# Tuning a minibinder against an Aha1-like domain

The target is an Activator of Hsp90 ATPase homologue 1/2-like C-terminal domain-containing protein from Actinomycetes.

Target sequence: MTRADATIIEVDQFYPHPPERVWRALTTPELMARWLMEPDGFEPVVGIRFTFRGQPMPSVGFSGEVACEVLAVAPGQQLAMSWADARSDKPATWVVTWSLHPEGHGTRVILRHTGFDPDDDVQQRARTVVGNGWIRIAARLGDVLGD

Starting minibinder, 94 residues: PPSPARRRRQRRFRRRLYIVQFQLPFFGNLLLASPEEVAAMSAEERRAHRADLRIAIRALEEVREDAREEGTPAYLALDRRYARLVARLRASLA

Computed backbone of the complex, before any changes:
């Protein structure tokens, strides 16, 4: 395992739906709440700051509140945002990126979650837990798309 | 038609239920650590793990209360299932 591998989570998932449908699920707050988390103040516009509220998890340093900023929007192609724990006093900013690639009549989505410190045991435990979580979230997105 | 207050309670219940059913399993492997995994934790790690358990138990108990208030057979069955999960988490907390 390389040091670069320890800084990243990557999930590759195919969905049998066109990119426009996948994009709508990634950028509509009501749909986002069904497969990820309920956003407060999200708009798919670079520079918009918003929050997610979830379950606190002290063992991995998660307060339950994520402060986010939209970093990139390429409609039907890419959404990127920063994630920072709203209550952390340490500047560890994570970046989550969804990249959409047309594939036949469907879409291949690459999720990358970056910014894990390879030398921090707490962050490495969080990387493992969150990585497993992203796999479950990718499956749930598939369920929302199939509705 | 439901009152505004009832609508607010139902939205809160839906949100709490979502957290339990979706977000809690996001971290679920940590909550149900084996005895061997617990034994390997430092004192600081054990304190954080216990805090995780207390927060998870509180979230489940809130959903249980909401489910009993709704009172449908499906939600009463959910309450009983979550009572068993809470018992497992409390045993791990001790």
């Amino acid at each position: 395992m390389t040091r670069a591998d320890a800084t990243i989570i990557e999930v590759d998932q195919f969905y049998p739906h066109p990119p426009e449908r996948v994009w709508r699920a990634l950028t509509t707050p009501e749909l986002m709440a069904r497969w990820l988390m309920e956003p407060d103040g999200f708009e798919p516009v670079v520079g918009i700051r918003f929050t997610f509220r979830g379950q606190p998890m002290p063992s991995v340093g998660f307060s339950g509140e994520v402060a986010c900023e939209v970093l990139a929007v390429a409609p039907g192609q890419q959404l990127a945002m920063s994630w920072a724990d709203a209550r952390s006093d340490k500047p560890a900013t994570w970046v989550v990126t969804w990249s959409l690639h047309p594939e036949g009549h469907g879409t291949r989505v690459i999720l990358r979650h970056t910014g894990f410190d390879p030398d921090d045991d707490v962050q490495q435990r969080a990387r493992t837990v969150v990585g497993n979580g992203w796999i479950r979230i990718a499956a749930r997105l598939g369920d929302v798309l199939g509705d | 038609p439901p009152s505004p207050a009832r609508r607010r309670r139902q939205r809160r219940f839906r949100r709490r239920l979502y957290i339990v059913q979706f977000q809690l399993p996001f971290f679920g492997n940590l909550l149900l650590a084996s005895p061997e995994e617990v034994a390997a934790m430092s004192a600081e790690e054990r304190r954080a793990h216990r805090a995780d358990l207390r927060i998870a138990i509180r979230a489940l108990e809130e959903v249980r209360e909401d489910a009993r208030e709704e009172g449908t057979p499906a939600y009463l069955a959910l309450d009983r299932r979550y009572a068993r999960l809470v018992a497992r988490l409390r045993a791990s907390l001790a």

The target's site combines a helical surface around V129, V130, G133 and I137, a loop running from G54 to F62, and an edge around R34 and E38. The binder's helix 1 reaches across all three, while its helix 3 lies against the loop.

Every structure and outcome here comes from computer prediction, with nothing measured in the lab. Each trial makes one or more swaps in the best design so far, called the template.

## The loop and the helical surface

Is A48→G predicted to improve on the template?

Prediction: No, roughly equal. On binder helix 3, A48 rests against target S59, which glycine only grazes. Helix 1 contacts also shift: binder F22 trades target I137 for R34, and binder N29 gains a hydrogen bond to target R136. Alanine stays.

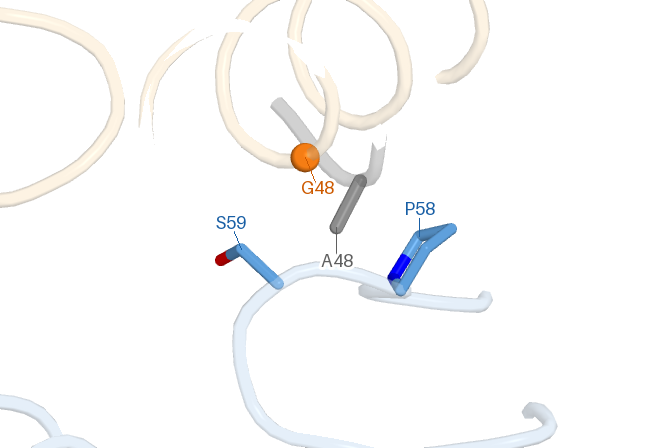
A48→G beside target P58 and S59, with the old side chain gray, the new one orange and target residues blue. Throughout, dashed lines are the polar contacts of just the one model drawn; the text follows the consensus of the predictions, so the two can differ.

Does R15→L/F26→E/E45→S retain, exceed or fall short of the template's predicted binding?

Prediction: It falls short. In the template, binder R15 and E45 form salt bridges with target E38 and R125, respectively, and binder F26 covers target V130, G133 and I137. The variant cannot be placed reliably. Removing charge pairs and putting a carboxylate on a nonpolar patch could each contribute.

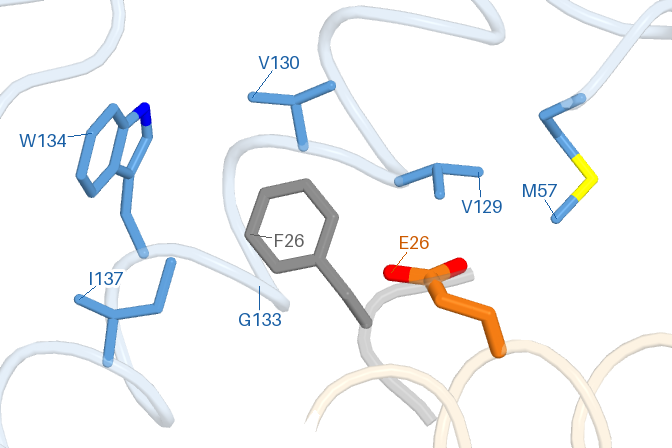
F26→E, laid onto the template's pose, near target V130, G133, W134 and I137.

Where does A48→L land relative to the template?

Prediction: Above it. Leucine keeps alanine's contact with target S59 and also reaches P58. A longer nonpolar side chain meeting the proline ring plausibly explains the gain. L48 joins the template.

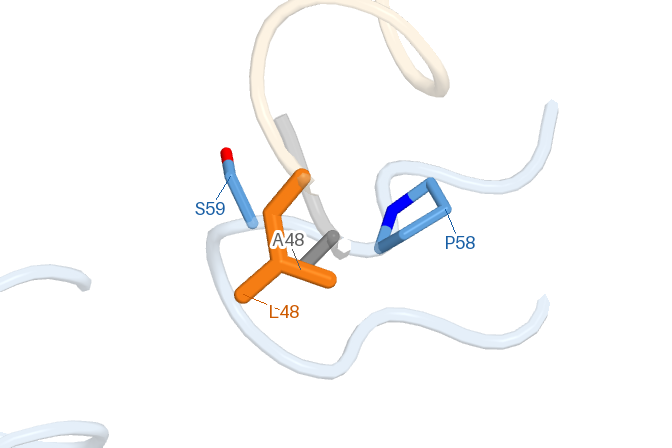
A48→L beside target P58 and S59.

Is the effect of L30→F on modelled affinity enhancing, neutral or detrimental?

Prediction: Detrimental. On binder helix 1, L30 nestles against target M57 and V129, linking the loop and the helical surface. Phenylalanine yields no dependable pose, so it is only an inference that its rigid ring fits this space poorly. Leucine stays.

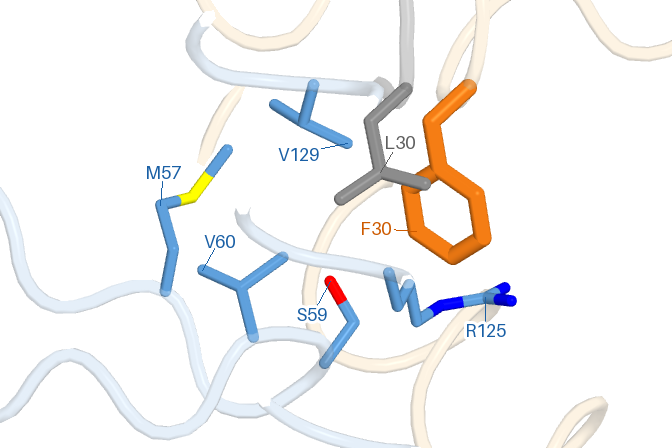
L30→F among target M57, V60 and V129.

Does Q21→E/F22→I/A51→Y improve predicted recognition of the target?

Prediction: No, recognition worsens sharply. In the template, binder Q21 brushes target R140, binder F22 meets target M37, and binder A51 sits against target P58. The variant's placement is uncertain. Isoleucine may lack the ring's reach, or tyrosine may crowd the loop, but the effects cannot be separated.

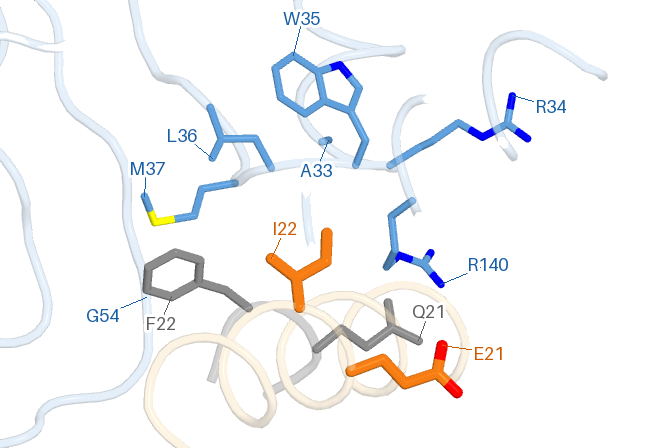
F22→I and Q21→E near target R34, L36, M37 and R140.

Is R14→Y/G28→W/N29→Q expected to be an improvement?

Prediction: No, a step backward. On binder helix 1, positions 14 and 28 make no lasting target contact before or after. N29 skims target N132 and R136, whereas glutamine skims only N132. Binder Q23 also loses its packing against target Q55. These modest changes do not clearly explain the decline.

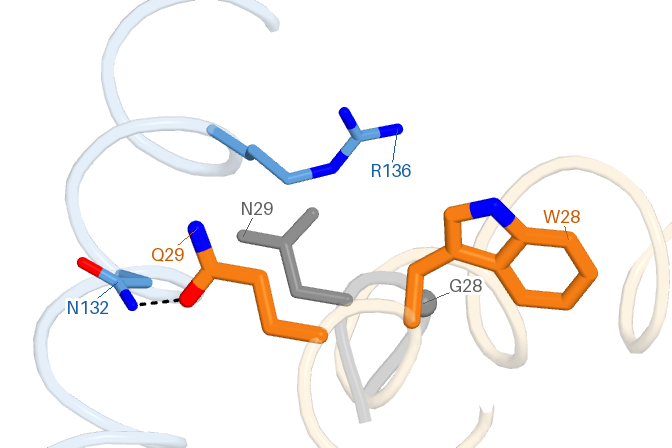
N29→Q and G28→W with target N132 and R136.

Does L48→P retain, exceed or fall short of the template's computed binding?

Prediction: It falls far short. Binder L48 lies against target P58 and S59, and with proline no trustworthy pose emerges. Since glycine is tolerated in place of the original alanine, lost bulk seems an incomplete explanation. Proline lacks a backbone amide hydrogen and probably disturbs helix 3.

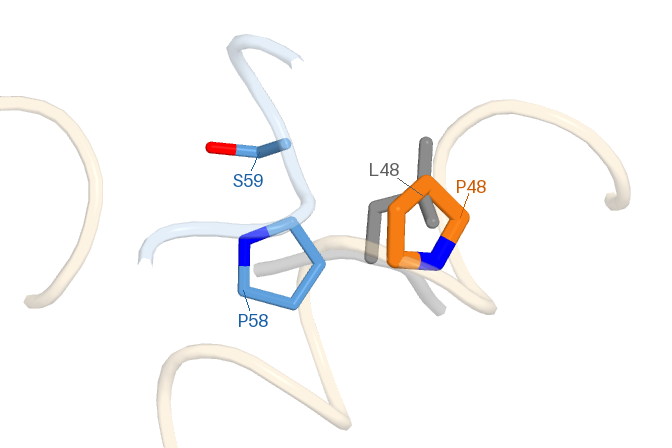
L48→P beside target P58 and S59.

## The middle of helix 1 and its neighbours

Where does F26→M land relative to the template?

Prediction: Far above it. Methionine keeps phenylalanine's contacts with target V130, G133 and I137 and adds W134. Nearby, binder N29 gains packing against target N132 and a hydrogen bond to R136. A flexible nonpolar chain may settle into this patch more closely than a flat ring can. M26 is carried forward.

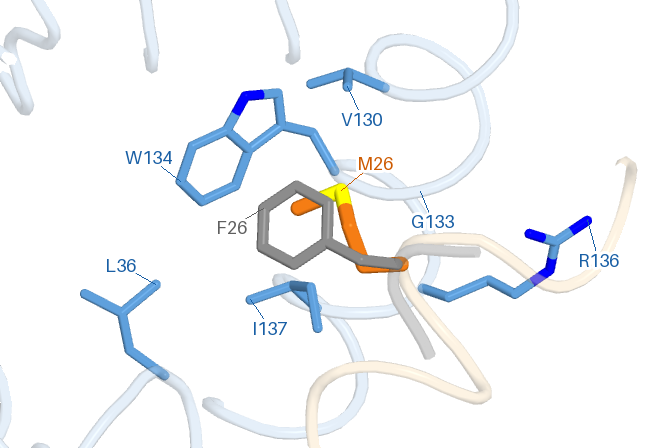
F26→M among target V130, G133, W134 and I137.

Is I19→R/P25→D/F27→W enhancing, neutral or detrimental for predicted affinity?

Prediction: Enhancing. Binder W27 keeps phenylalanine's contacts with target M57 and V129 and extends to V60, F62 and V130, a broad nonpolar surface suited to its larger ring. Binder D25 preserves the packing and backbone hydrogen bond with target R136, gives up I137 and forms a salt bridge with R140. Binder R19 touches target G54, as isoleucine does.

Elsewhere, binder Q21 settles against target R140. Binder Q23 loses a hydrogen bond to the target's Q55 backbone, binder N29 its packing with target N132, and binder E45 its salt bridge with target R125. No single swap can take the credit, and all three enter the template.

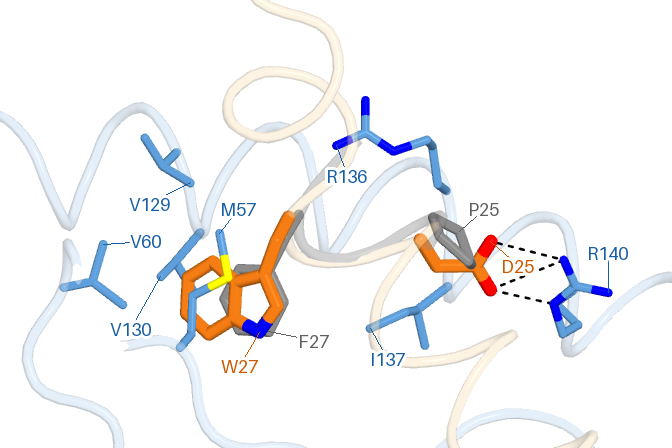
F27→W and P25→D with target M57, V60, V129, V130, R136 and R140.

Does Q21→D/M26→D/L30→I confer better modelled recognition?

Prediction: No, recognition is far worse. Binder M26 contacts target V130, G133, W134 and I137, but aspartate reaches only G133. Binder W27 also loses target F62 and V130. Binder I30 keeps leucine's partners, and new salt bridges join binder D21 to target R140 and binder R19 to target E38. A short, charged side chain in the nonpolar patch is the likeliest cause, though it is not tested alone.

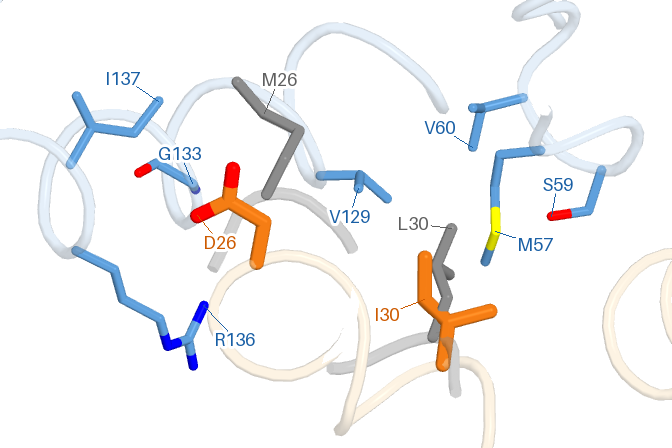
M26→D and L30→I near target M57, V129, G133 and I137.

## Around the rim of the site

Is R19→Y/Q21→Y/D25→S predicted to improve on the template?

Prediction: No, roughly equal. Where binder R19 touches only target G54, tyrosine adds E38, R53 and Q55, with a hydrogen bond to E38. Binder Y21 stays against target R140. Binder S25 keeps the backbone hydrogen bond to target R136 but loses the packing there and the R140 salt bridge. Gains and losses may cancel, and the template stands.

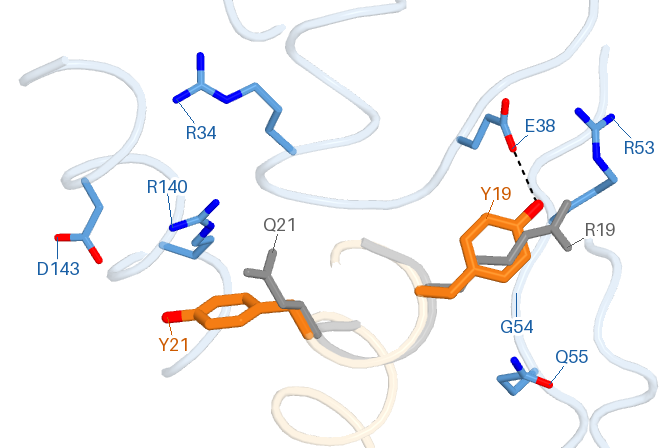
R19→Y and Q21→Y with target E38, R53, G54, Q55 and R140.

Does Y18→R/F22→W/L31→F retain, exceed or fall short of the template's expected binding?

Prediction: It falls short. Like tyrosine, binder R18 lies against target A33 and R34, but it brings a positive charge close to R34. Binder W22 adds target F62 to the existing L36, M37 and I137 contacts, and binder F31 keeps target M57. Charge repulsion is a plausible cause, although the bulkier rings may also matter.

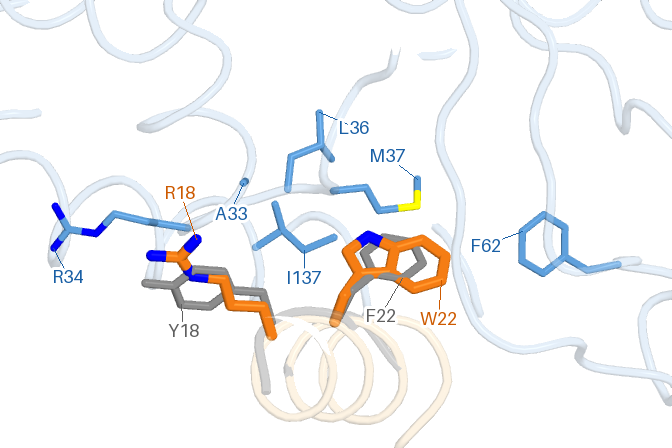
F22→W and Y18→R beside target A33, R34, L36, M37 and F62.

Where does R19→V/D25→Q/I55→Q land relative to the template?

Prediction: Below it. Binder V19 keeps target G54 and adds target Q55. Binder Q25 still meets target R136 and R140, but without a salt bridge. At binder position 55, glutamine keeps isoleucine's contacts with target P56 and P58, now offering those rings a polar group. Binder Q21 also loses target R140, and binder A59 loses target Q55. Poorer chemical matching at binder 25 and 55 may share the blame.

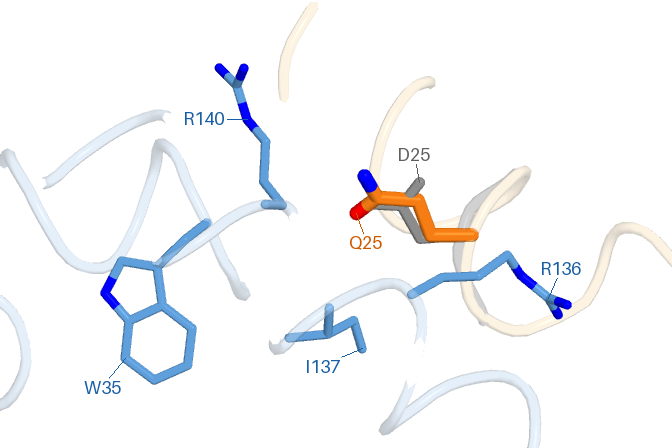
D25→Q near target R136, I137 and R140.

Is Q21→Y enhancing, neutral or detrimental for computed affinity?

Prediction: Neutral. Glutamine and tyrosine both lean on target R140, and the ring finds no new partner. Binder Q21 stays.

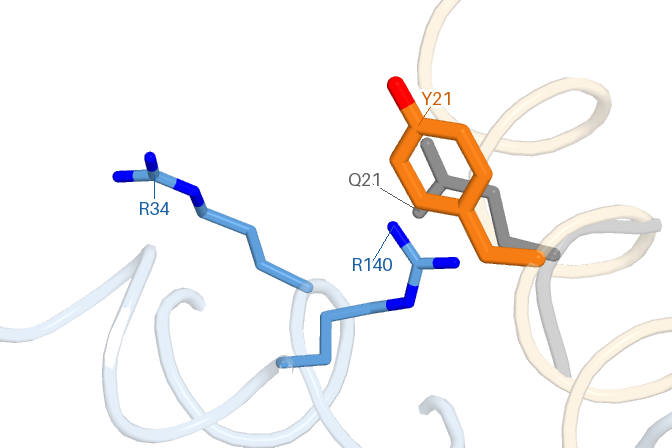
Q21→Y with target R34 and R140.

Does A59→L improve predicted recognition?

Prediction: No, recognition is essentially unaffected. On binder helix 3, either side chain touches target Q55. Binder Q23 exchanges its own packing there for a hydrogen bond to the target's P56 backbone, perhaps an even trade. Alanine stays.

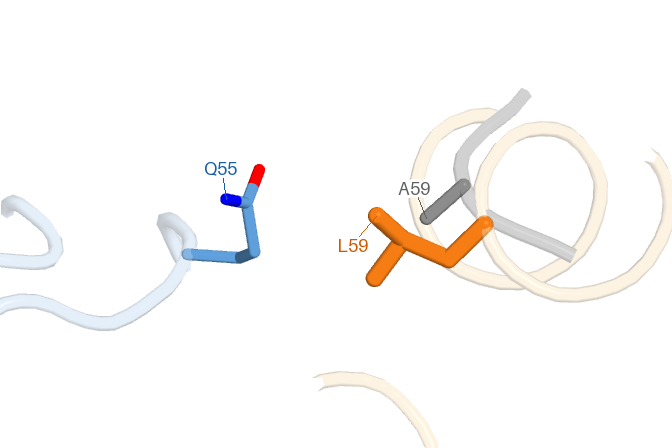
A59→L beside target Q55.

Is R15→I expected to improve on the template?

Prediction: No, roughly equal. Binder R15 packs against target E38 and forms a salt bridge with it, while isoleucine hardly reaches it. Binder R11, one helical turn away, picks up the salt bridge, which may compensate. R15 stays.

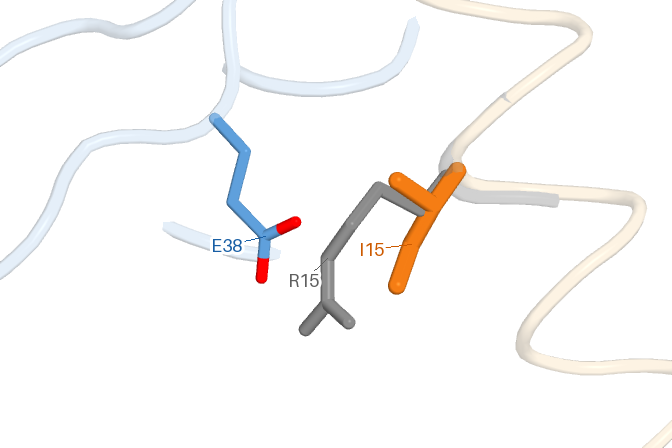
R15→I beside target E38.

## The whole interface

The best design carries I19→R/P25→D/F26→M/F27→W/A48→L and is predicted to rank far above the start.

Final sequence: PPSPARRRRQRRFRRRLYRVQFQLDMWGNLLLASPEEVAAMSAEERRLHRADLRIAIRALEEVREDAREEGTPAYLALDRRYARLVARLRASLA

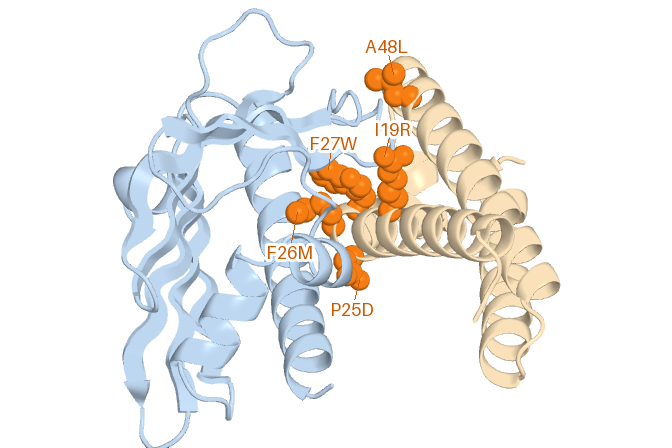
The final complex, with the target pale blue, the binder pale orange and side chains that differ from the start as orange spheres.

The predictions favor a nonpolar centre on binder helix 1. The clearest preference is methionine at 26, against target V130, G133, W134 and I137. Leucine is preferred to phenylalanine at binder 30. Binder W27, spanning the target's loop and helical surface, and binder D25, paired with target R140, are supported as part of a group of swaps. Binder Y18 and F22 cover the target's A33 to M37 edge.

On binder helix 3, the predictions favor leucine at 48, against target P58 and S59. Binder A51 and I55 add nonpolar contact with that loop, while binder D52, never varied, hydrogen-bonds to target S59. Binder positions 15, 21 and 59 each tolerate the single swap tried there.

In the binder, the predictions argue against proline at 48 and phenylalanine at 30. Less certainly, because the swaps come in groups, they also disfavor an acid at 26, a positive charge at 18, a shorter side chain at 22, a bulky one at 51 and a polar one at 55.